# Side-chain replacements in a minibinder for an anaerobic regulatory protein

Our target was an anaerobic regulatory protein from Mucilaginibacter: MKTLELAIAKHPFFDDLPEEDIRSIAGQANIVNFKEGDVLFKEGDDADKFYLIIKGKVALETYTPGRGVINIQTVEDGEMLGWSWLVAPYKYRFAAKVITKTEMIVINGTQLRADCEKKPVLGYEMMKRMVRAIALRLEQTRLMLMDIYGKRYKKIDHGGYYL

We began with this 70-residue minibinder: DEERIREKLRLLIEEADALIDFAPYLNPEVAEVVLEVIYEILEDIEEEFGDDPEVRRLVRRFRRVADYYN

Backbone model:
């Protein structure tokens, strides 16, 4: 297996993907190194790339008029960076900025989406993996949201009373 | 703070909307598991944020999709 194909095969997102599918994805992918401060995309940009972190950290950010830039979530080793390339209207919903030196697999999202439509088995395998990754993030986001909300309540001694 | 809560809620809504987008294309058994996860999360969110228009929209959307699997 070539270096790029090995990197794809090792990435948790593609776990157990057949070699034929790995080769197909490798044809539209590159390994790219990014430095601290690099901006991968901005909120509202056309989502034409699918990013997967091999090693490093990326911040998902949004701009608010009152607070300026807010870091919503940090995405790390072995994680994917968004699903917007696959879901209409194919626009990035947040900005992404590299926090530390980060090595990524970067895939042409427009071509990958077209390939998934042409090869339904590949499309289904990608869909399952996307769904699993998004579901895990949803639970994490829910927990962080409930934790932040909970900080508004007065702390209670170890006695089981909440309020 | 209020801005952090608001943006986290926006992220949660977008994650849930994406999962609902994918549900019709999944194997029915997998789709049921995904919808069950969404259902449990929406119960928590609706309890705390039920007055938010986007939360209400998400809940209505979820109910329509979930009806196809009954």
């Amino acid at each position: 297996m070539k270096t790029l194909e090995l990197a794809i095969a090792k990435h948790p997102f593609f776990d157990d993907l057949p070699e034929e599918d790995i080769r197909s994805i490798a044809g539209q992918a590159n390994i790219v190194n990014f430095k601290e401060g690099d901006v991968l995309f901005k909120e509202g940009d056309d989502a034409d790339k699918f990013y997967l972190i091999i090693k490093g950290k990326v911040a998902l950010e949004t701009y608010t008029p009152g607070r300026g830039v807010i870091n919503i979530q940090t995405v790390e080793d072995g994680e994917m960076l968004g699903w917007s390339w696959l879901v209409a209207p194919y626009k990035y919903r947040f900005a992404a900025k590299v926090i530390t030196k980060t090595e990524m697999i970067v895939i042409n999202g427009t071509q990958l989406r077209a390939d998934c439509e042409k090869k339904p088995v590949l499309g289904y395998e990608m869909m399952k993996r996307m769904v699993r990754a998004i579901a895990l993030r949803l639970e994490q986001t829910r927990l962080m949201l409930m934790d932040i909300y909970g900080k508004r309540y007065k702390k209670i001694d170890h006695g089981g009373y909440y309020l | 703070d209020e801005e952090r809560i608001r943006e986290k809620l926006r992220l949660l809504i977008e994650e849930a909307d994406a999962l609902i987008d994918f549900a019709p294309y999944l194997n029915p058994e997998v789709a049921e598991v995904v919808l069950e996860v969404i259902y449990e999360i929406l119960e928590d969110i609706e309890e705390e944020f039920g007055d938010d228009p986007e939360v209400r929209r998400l809940v209505r959307r979820f109910r329509r999709v979930a009806d196809y699997y009954n």

Every structure and every effect on binding here was predicted by computer, not measured.

## Trial 1: Glu15 to Asn and Ala18 to Leu

Introducing Glu15 to Asn and Ala18 to Leu into the binder sharply lowered its predicted affinity. In the binder's first helix, Glu15 had hydrogen-bonded to the target's Thr141 and lain against Trp83, Arg137 and Leu138, while Ala18 also touched Trp83. Afterwards, the binder could not be placed reliably. Asparagine may have been too short, or leucine too bulky, but we could not separate the two.

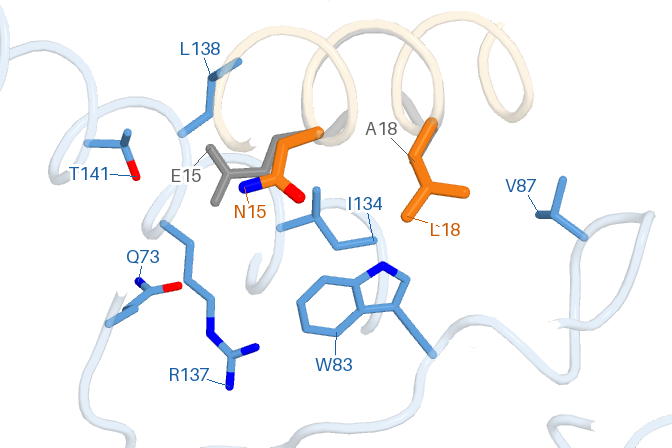
Glu15 to Asn and Ala18 to Leu near the target's Trp83, Arg137 and Thr141, with old side chains gray, new ones orange and target residues blue. Only one of the repeated predictions is pictured each time, with dashes for its possible hydrogen bonds; the text counts only contacts that most of the models share.

## Trial 2: Glu48 to Ser and Phe49 to Met

The Glu48 to Ser and Phe49 to Met replacements, in the second helix, reduced modelled affinity. Both positions lost contact with the target's Met146, and the hydrogen bond from Glu48 to the target's Tyr149 disappeared. A short serine and a flexible methionine probably covered this greasy patch less well.

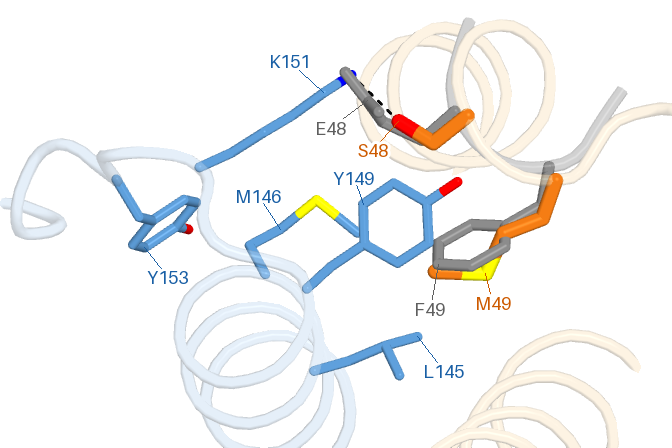
Glu48 to Ser and Phe49 to Met beside the target's Leu145, Met146 and Tyr149.

## Trial 3: Leu12 to Phe

Compared with the incumbent, our best design so far, the binder carrying Leu12 to Phe showed a predicted loss of affinity. The ring kept leucine's contacts with the target's Leu138, Thr141 and Arg142, and added Leu145. But the binder's Ile5 lost Leu145, and Ala16 lost Leu138 as Leu19 gained it. The extra bulk seemed to reshuffle the packing more than improve it.

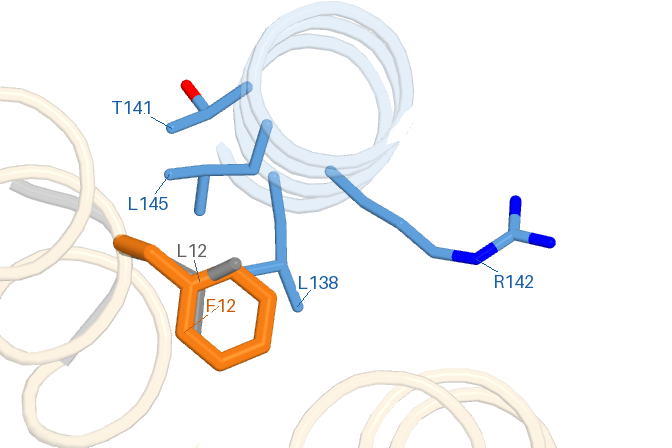
Leu12 to Phe among the target's Leu138, Thr141, Arg142 and Leu145.

## Trial 4: Leu12 to Phe and Glu15 to Ala

Introducing Leu12 to Phe together with Glu15 to Ala greatly lowered computed affinity. No dependable bound arrangement emerged. Since Phe12 alone had been less damaging, the further loss pointed to Glu15. Alanine could neither hydrogen-bond to the target's Thr141 nor offer a negative charge near Arg137.

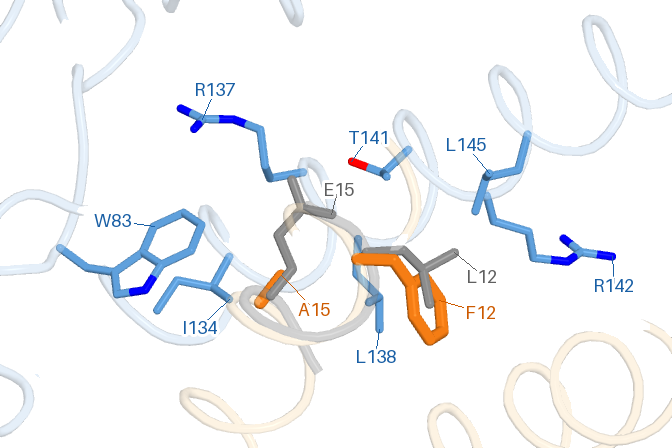
Leu12 to Phe and Glu15 to Ala near the target's Trp83, Arg137, Leu138 and Thr141.

## Trial 5: Arg10 to Asp and Phe49 to Ile

The Arg10 to Asp and Phe49 to Ile replacements strongly reduced predicted affinity. Arg10, in the first helix, had formed a salt bridge with the target's Glu43, hydrogen-bonded to Thr62 and rested on Phe94. Aspartate, short and charged like Glu43, held no lasting contact. Meanwhile, Ile49 kept the target's Tyr149 but lost Leu145 and Met146. Either replacement could have been costly.

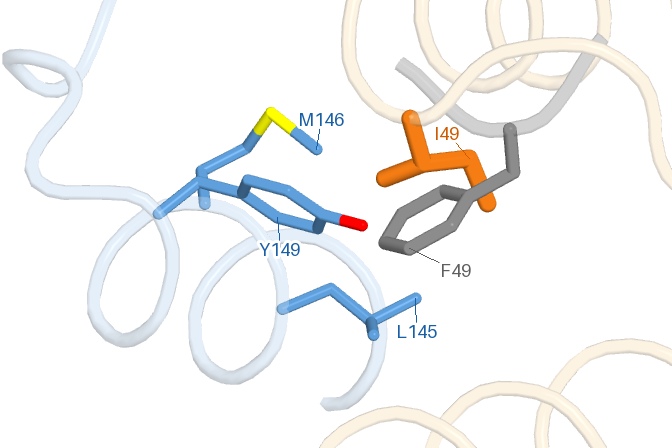
Phe49 to Ile beside the target's Leu145, Met146 and Tyr149.

## Trial 6: Asn27 to Lys

Relative to the incumbent, the binder carrying Asn27 to Lys showed a gain in predicted affinity. From the loop between the binder's helices, asparagine had only grazed the target's Tyr124. Lysine settled against it, plausibly because its long hydrocarbon stem suited an aromatic ring. This design became the incumbent.

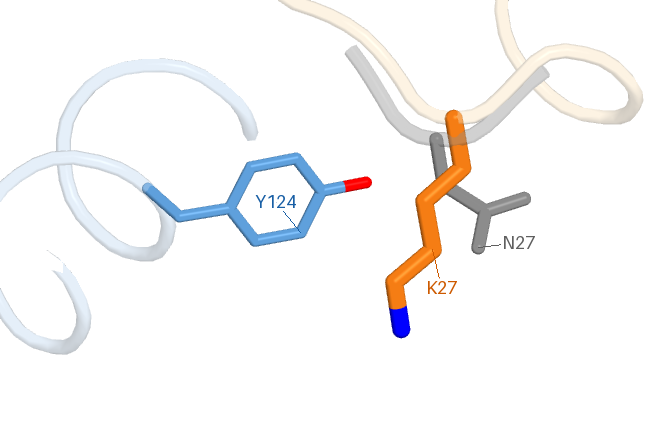
Asn27 to Lys next to the target's Tyr124.

## Trial 7: Leu12 to Tyr and Phe49 to Asn

Introducing Leu12 to Tyr and Phe49 to Asn lowered modelled affinity substantially. Tyr12 reached the target's Leu145 but lost Arg142. Asn49 hydrogen-bonded to the target's Tyr149 but gave up the packing against Leu145 and Tyr149. Both brought polar groups onto largely nonpolar surfaces, which may explain the loss.

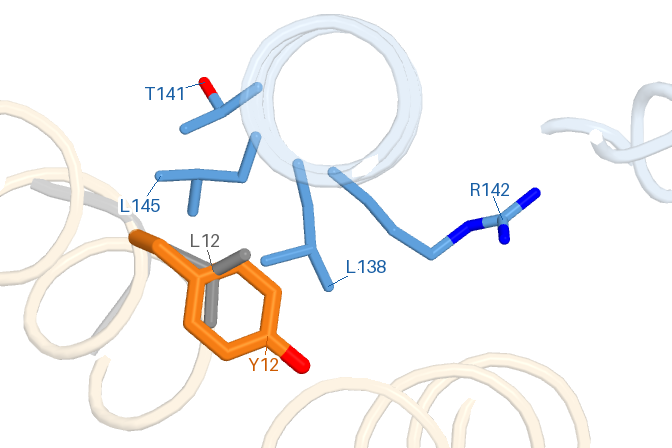
Leu12 to Tyr among the target's Leu138, Thr141, Arg142 and Leu145.

## Trial 8: Leu12 to Phe and Tyr25 to Lys

The Leu12 to Phe and Tyr25 to Lys replacements enhanced predicted affinity, and both were carried forward. Phe12 again added the target's Leu145. At the end of the first helix, Tyr25 had only brushed the target's Tyr124 and Met127, whereas Lys25 lay against Met127, and neighbouring Leu26 picked up both residues.

Recall that Phe12 alone had scored a loss. Lys25 may have made the difference, but Lys27 was now present too, and we never saw Lys25 tested separately.

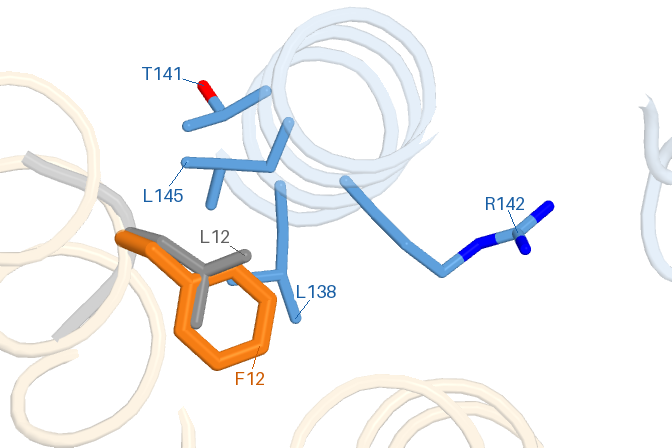
Leu12 to Phe with the target's Leu138, Thr141, Arg142 and Leu145.

## Trial 9: Glu14 to Ala

Against the incumbent, the binder carrying Glu14 to Ala showed essentially no change in computed affinity. Glu14, in the first helix, had leaned on the target's Arg93, which alanine scarcely reached. That contact apparently mattered little, or was offset by new packing from the binder's Lys8 and Ala16. The incumbent stayed.

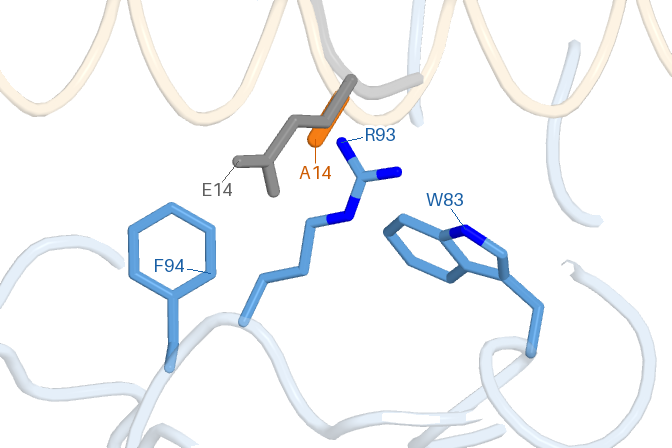
Glu14 to Ala near the target's Trp83, Arg93 and Phe94.

## Trial 10: Leu26 to Ile and Glu48 to Ile

Introducing Leu26 to Ile and Glu48 to Ile steeply lowered predicted affinity. Leu26, in the binder's loop, had nestled among the target's Tyr124, Met127, Lys128 and Val131. Isoleucine, which branches closer to the backbone, kept only Met127. Ile48 retained the target's Met146 and added Tyr149, so position 26 was the likelier cause, though it was not isolated.

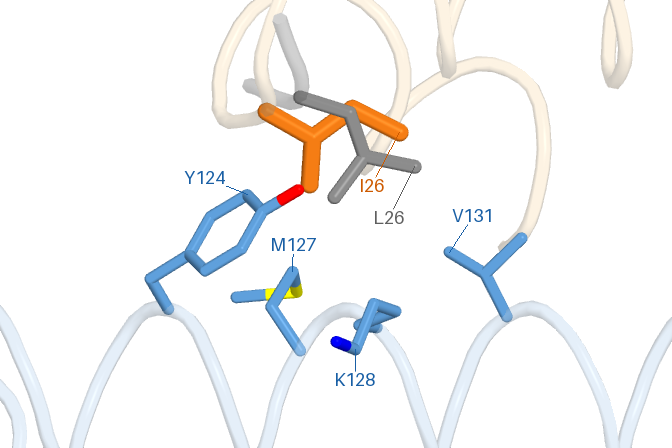
Leu26 to Ile beside the target's Tyr124, Met127, Lys128 and Val131.

## Trial 11: Glu7 to Gln

The Glu7 to Gln replacement enhanced modelled affinity and gave us a new incumbent. Early in the first helix, glutamate had touched the target's Thr62. Glutamine also reached Thr64 and Ile72, while the binder's Glu3 gained Ile70. A neutral amide was probably easier than a charge to bury against these uncharged strand residues.

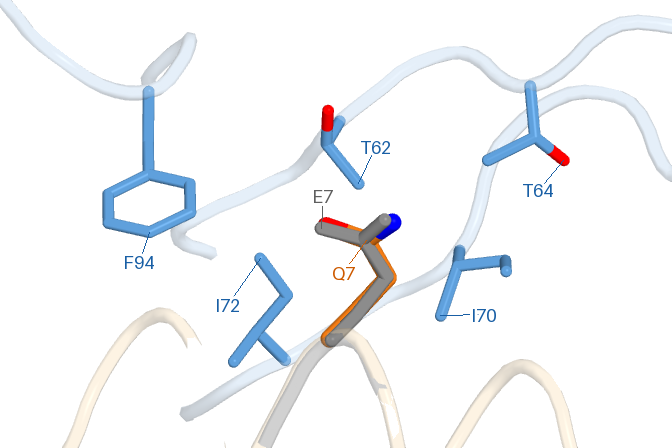
Glu7 to Gln against the target's Thr62, Thr64, Ile70 and Ile72.

## Trial 12: Glu14 to Asp

Compared with the incumbent, the binder carrying Glu14 to Asp showed about the same predicted affinity. The shorter acid preserved both the packing and the salt bridge that glutamate now made with the target's Arg93. As with alanine, the position looked tolerant, and the incumbent stayed.

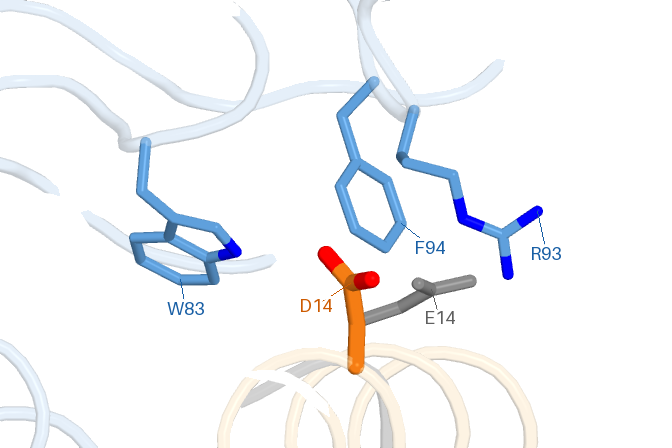
Glu14 to Asp near the target's Trp83, Arg93 and Phe94.

## Trial 13: Leu26 to Gln

Introducing Leu26 to Gln caused a large drop in computed affinity. Glutamine held on to the target's Met127 but lost Tyr124, Lys128 and Val131. The binder shifted, and its Arg10 lost the salt bridge to the target's Glu43. Taken with isoleucine, this suggested that the site needed leucine's shape as well as its hydrophobicity.

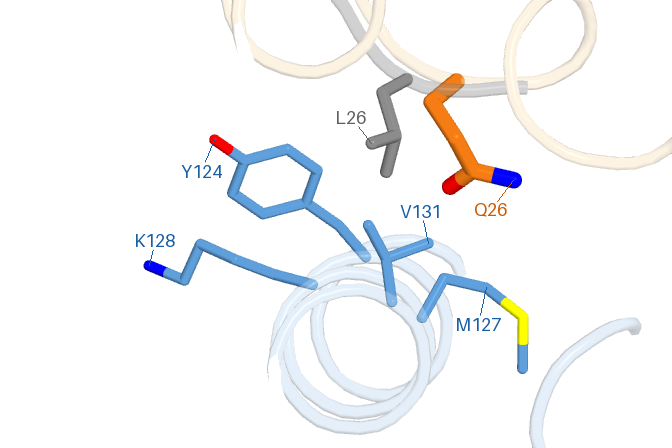
Leu26 to Gln beside the target's Tyr124, Met127, Lys128 and Val131.

## Trial 14: Ala16 to Val

The Ala16 to Val replacement markedly reduced predicted affinity. Valine pressed on the target's Leu138, which alanine had just skimmed. But the binder's Phe12, a helical turn away, lost Thr141 and Arg142, and Leu19 lost Leu138. Valine may have acted as a wedge, and its branching also suits helices less well.

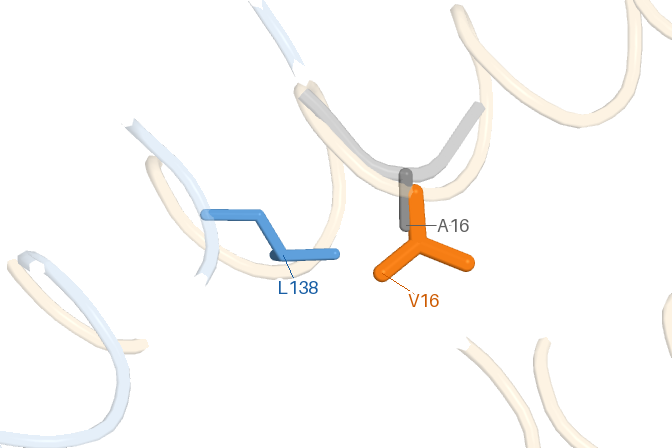
Ala16 to Val facing the target's Leu138.

## Trial 15: Leu19 to Phe and Phe49 to Tyr

Relative to the incumbent, the binder carrying Leu19 to Phe and Phe49 to Tyr showed a large predicted loss of affinity. Phe19, in the first helix, kept leucine's contacts with the target's Val131, Ile134, Ala135 and Leu138. Tyr49 kept its packing and added a hydrogen bond to the backbone of the target's Leu145. The binder's Ile41 lost Leu138, hinting at crowding, but the contacts did not really explain so large a drop.

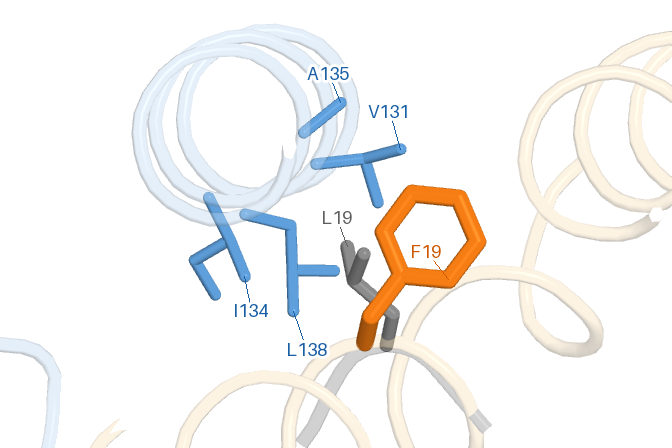
Leu19 to Phe among the target's Val131, Ile134, Ala135 and Leu138.

## Trial 16: Lys8 to Ile and Glu14 to Asp

Introducing Lys8 to Ile and Glu14 to Asp raised predicted affinity, and both were kept. Ile8, in the first helix, gave up lysine's hydrogen bond to the backbone of the target's Ile72 but still lay against Met144 and Leu145. Asp14 retained the salt bridge to the target's Arg93. Because Asp14 alone had been neutral, the gain most likely came from Ile8, a nonpolar side chain on a nonpolar patch.

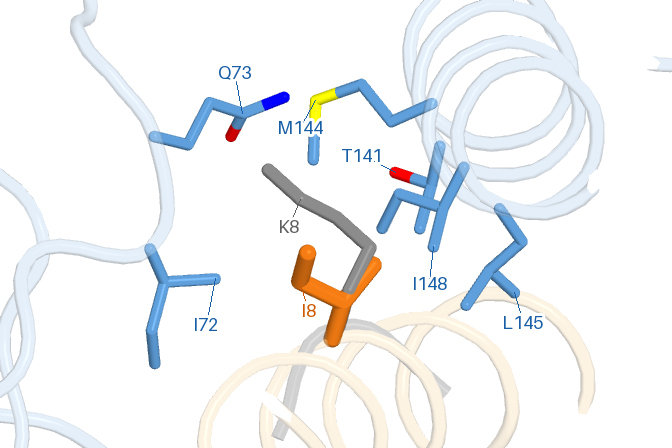
Lys8 to Ile near the target's Ile72, Met144 and Leu145.

## What this target wanted

That design was the best overall, with a confidently modelled interface and much better predicted affinity than the start. It carried Gln7, Ile8, Phe12, Asp14, Lys25 and Lys27: DEERIRQILRLFIDEADALIDFAPKLKPEVAEVVLEVIYEILEDIEEEFGDDPEVRRLVRRFRRVADYYN

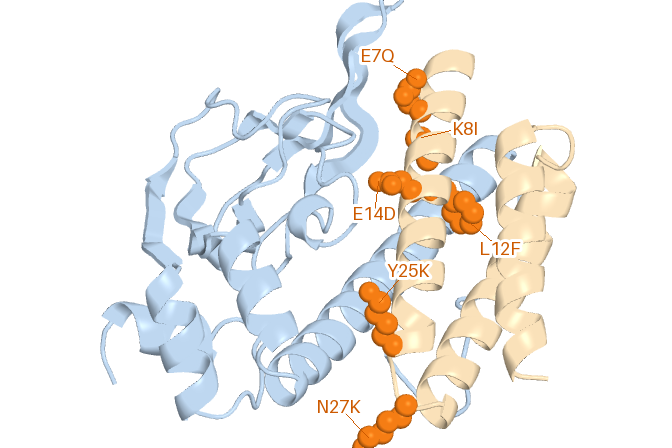
The final complex, with the target pale blue, the binder pale orange and side chains that differ from the start as orange spheres.

The predictions favored a hydrophobic stripe, with the binder's Ile8, Leu11, Phe12, Leu19, Phe22 and Leu26 running along the target's surface from Leu145 to Tyr124. Leu11 and Phe22 were never varied, and Phe12 was accepted only alongside Lys25 and Lys27. Every design that replaced Phe49, which covered the target's Leu145 and Tyr149, fared worse, though always with a second replacement present.

Among polar residues, the predictions favored keeping Glu15 by the target's Thr141 and Arg137, and probably Arg10 by Glu43. They preferred neutral glutamine at binder position 7 and lysine at 27, while position 14 tolerated either acid or alanine. They argued against shortening Glu15, enlarging Ala16, changing Leu26's shape or polarity, and trading hydrophobic packing for a lone hydrogen bond.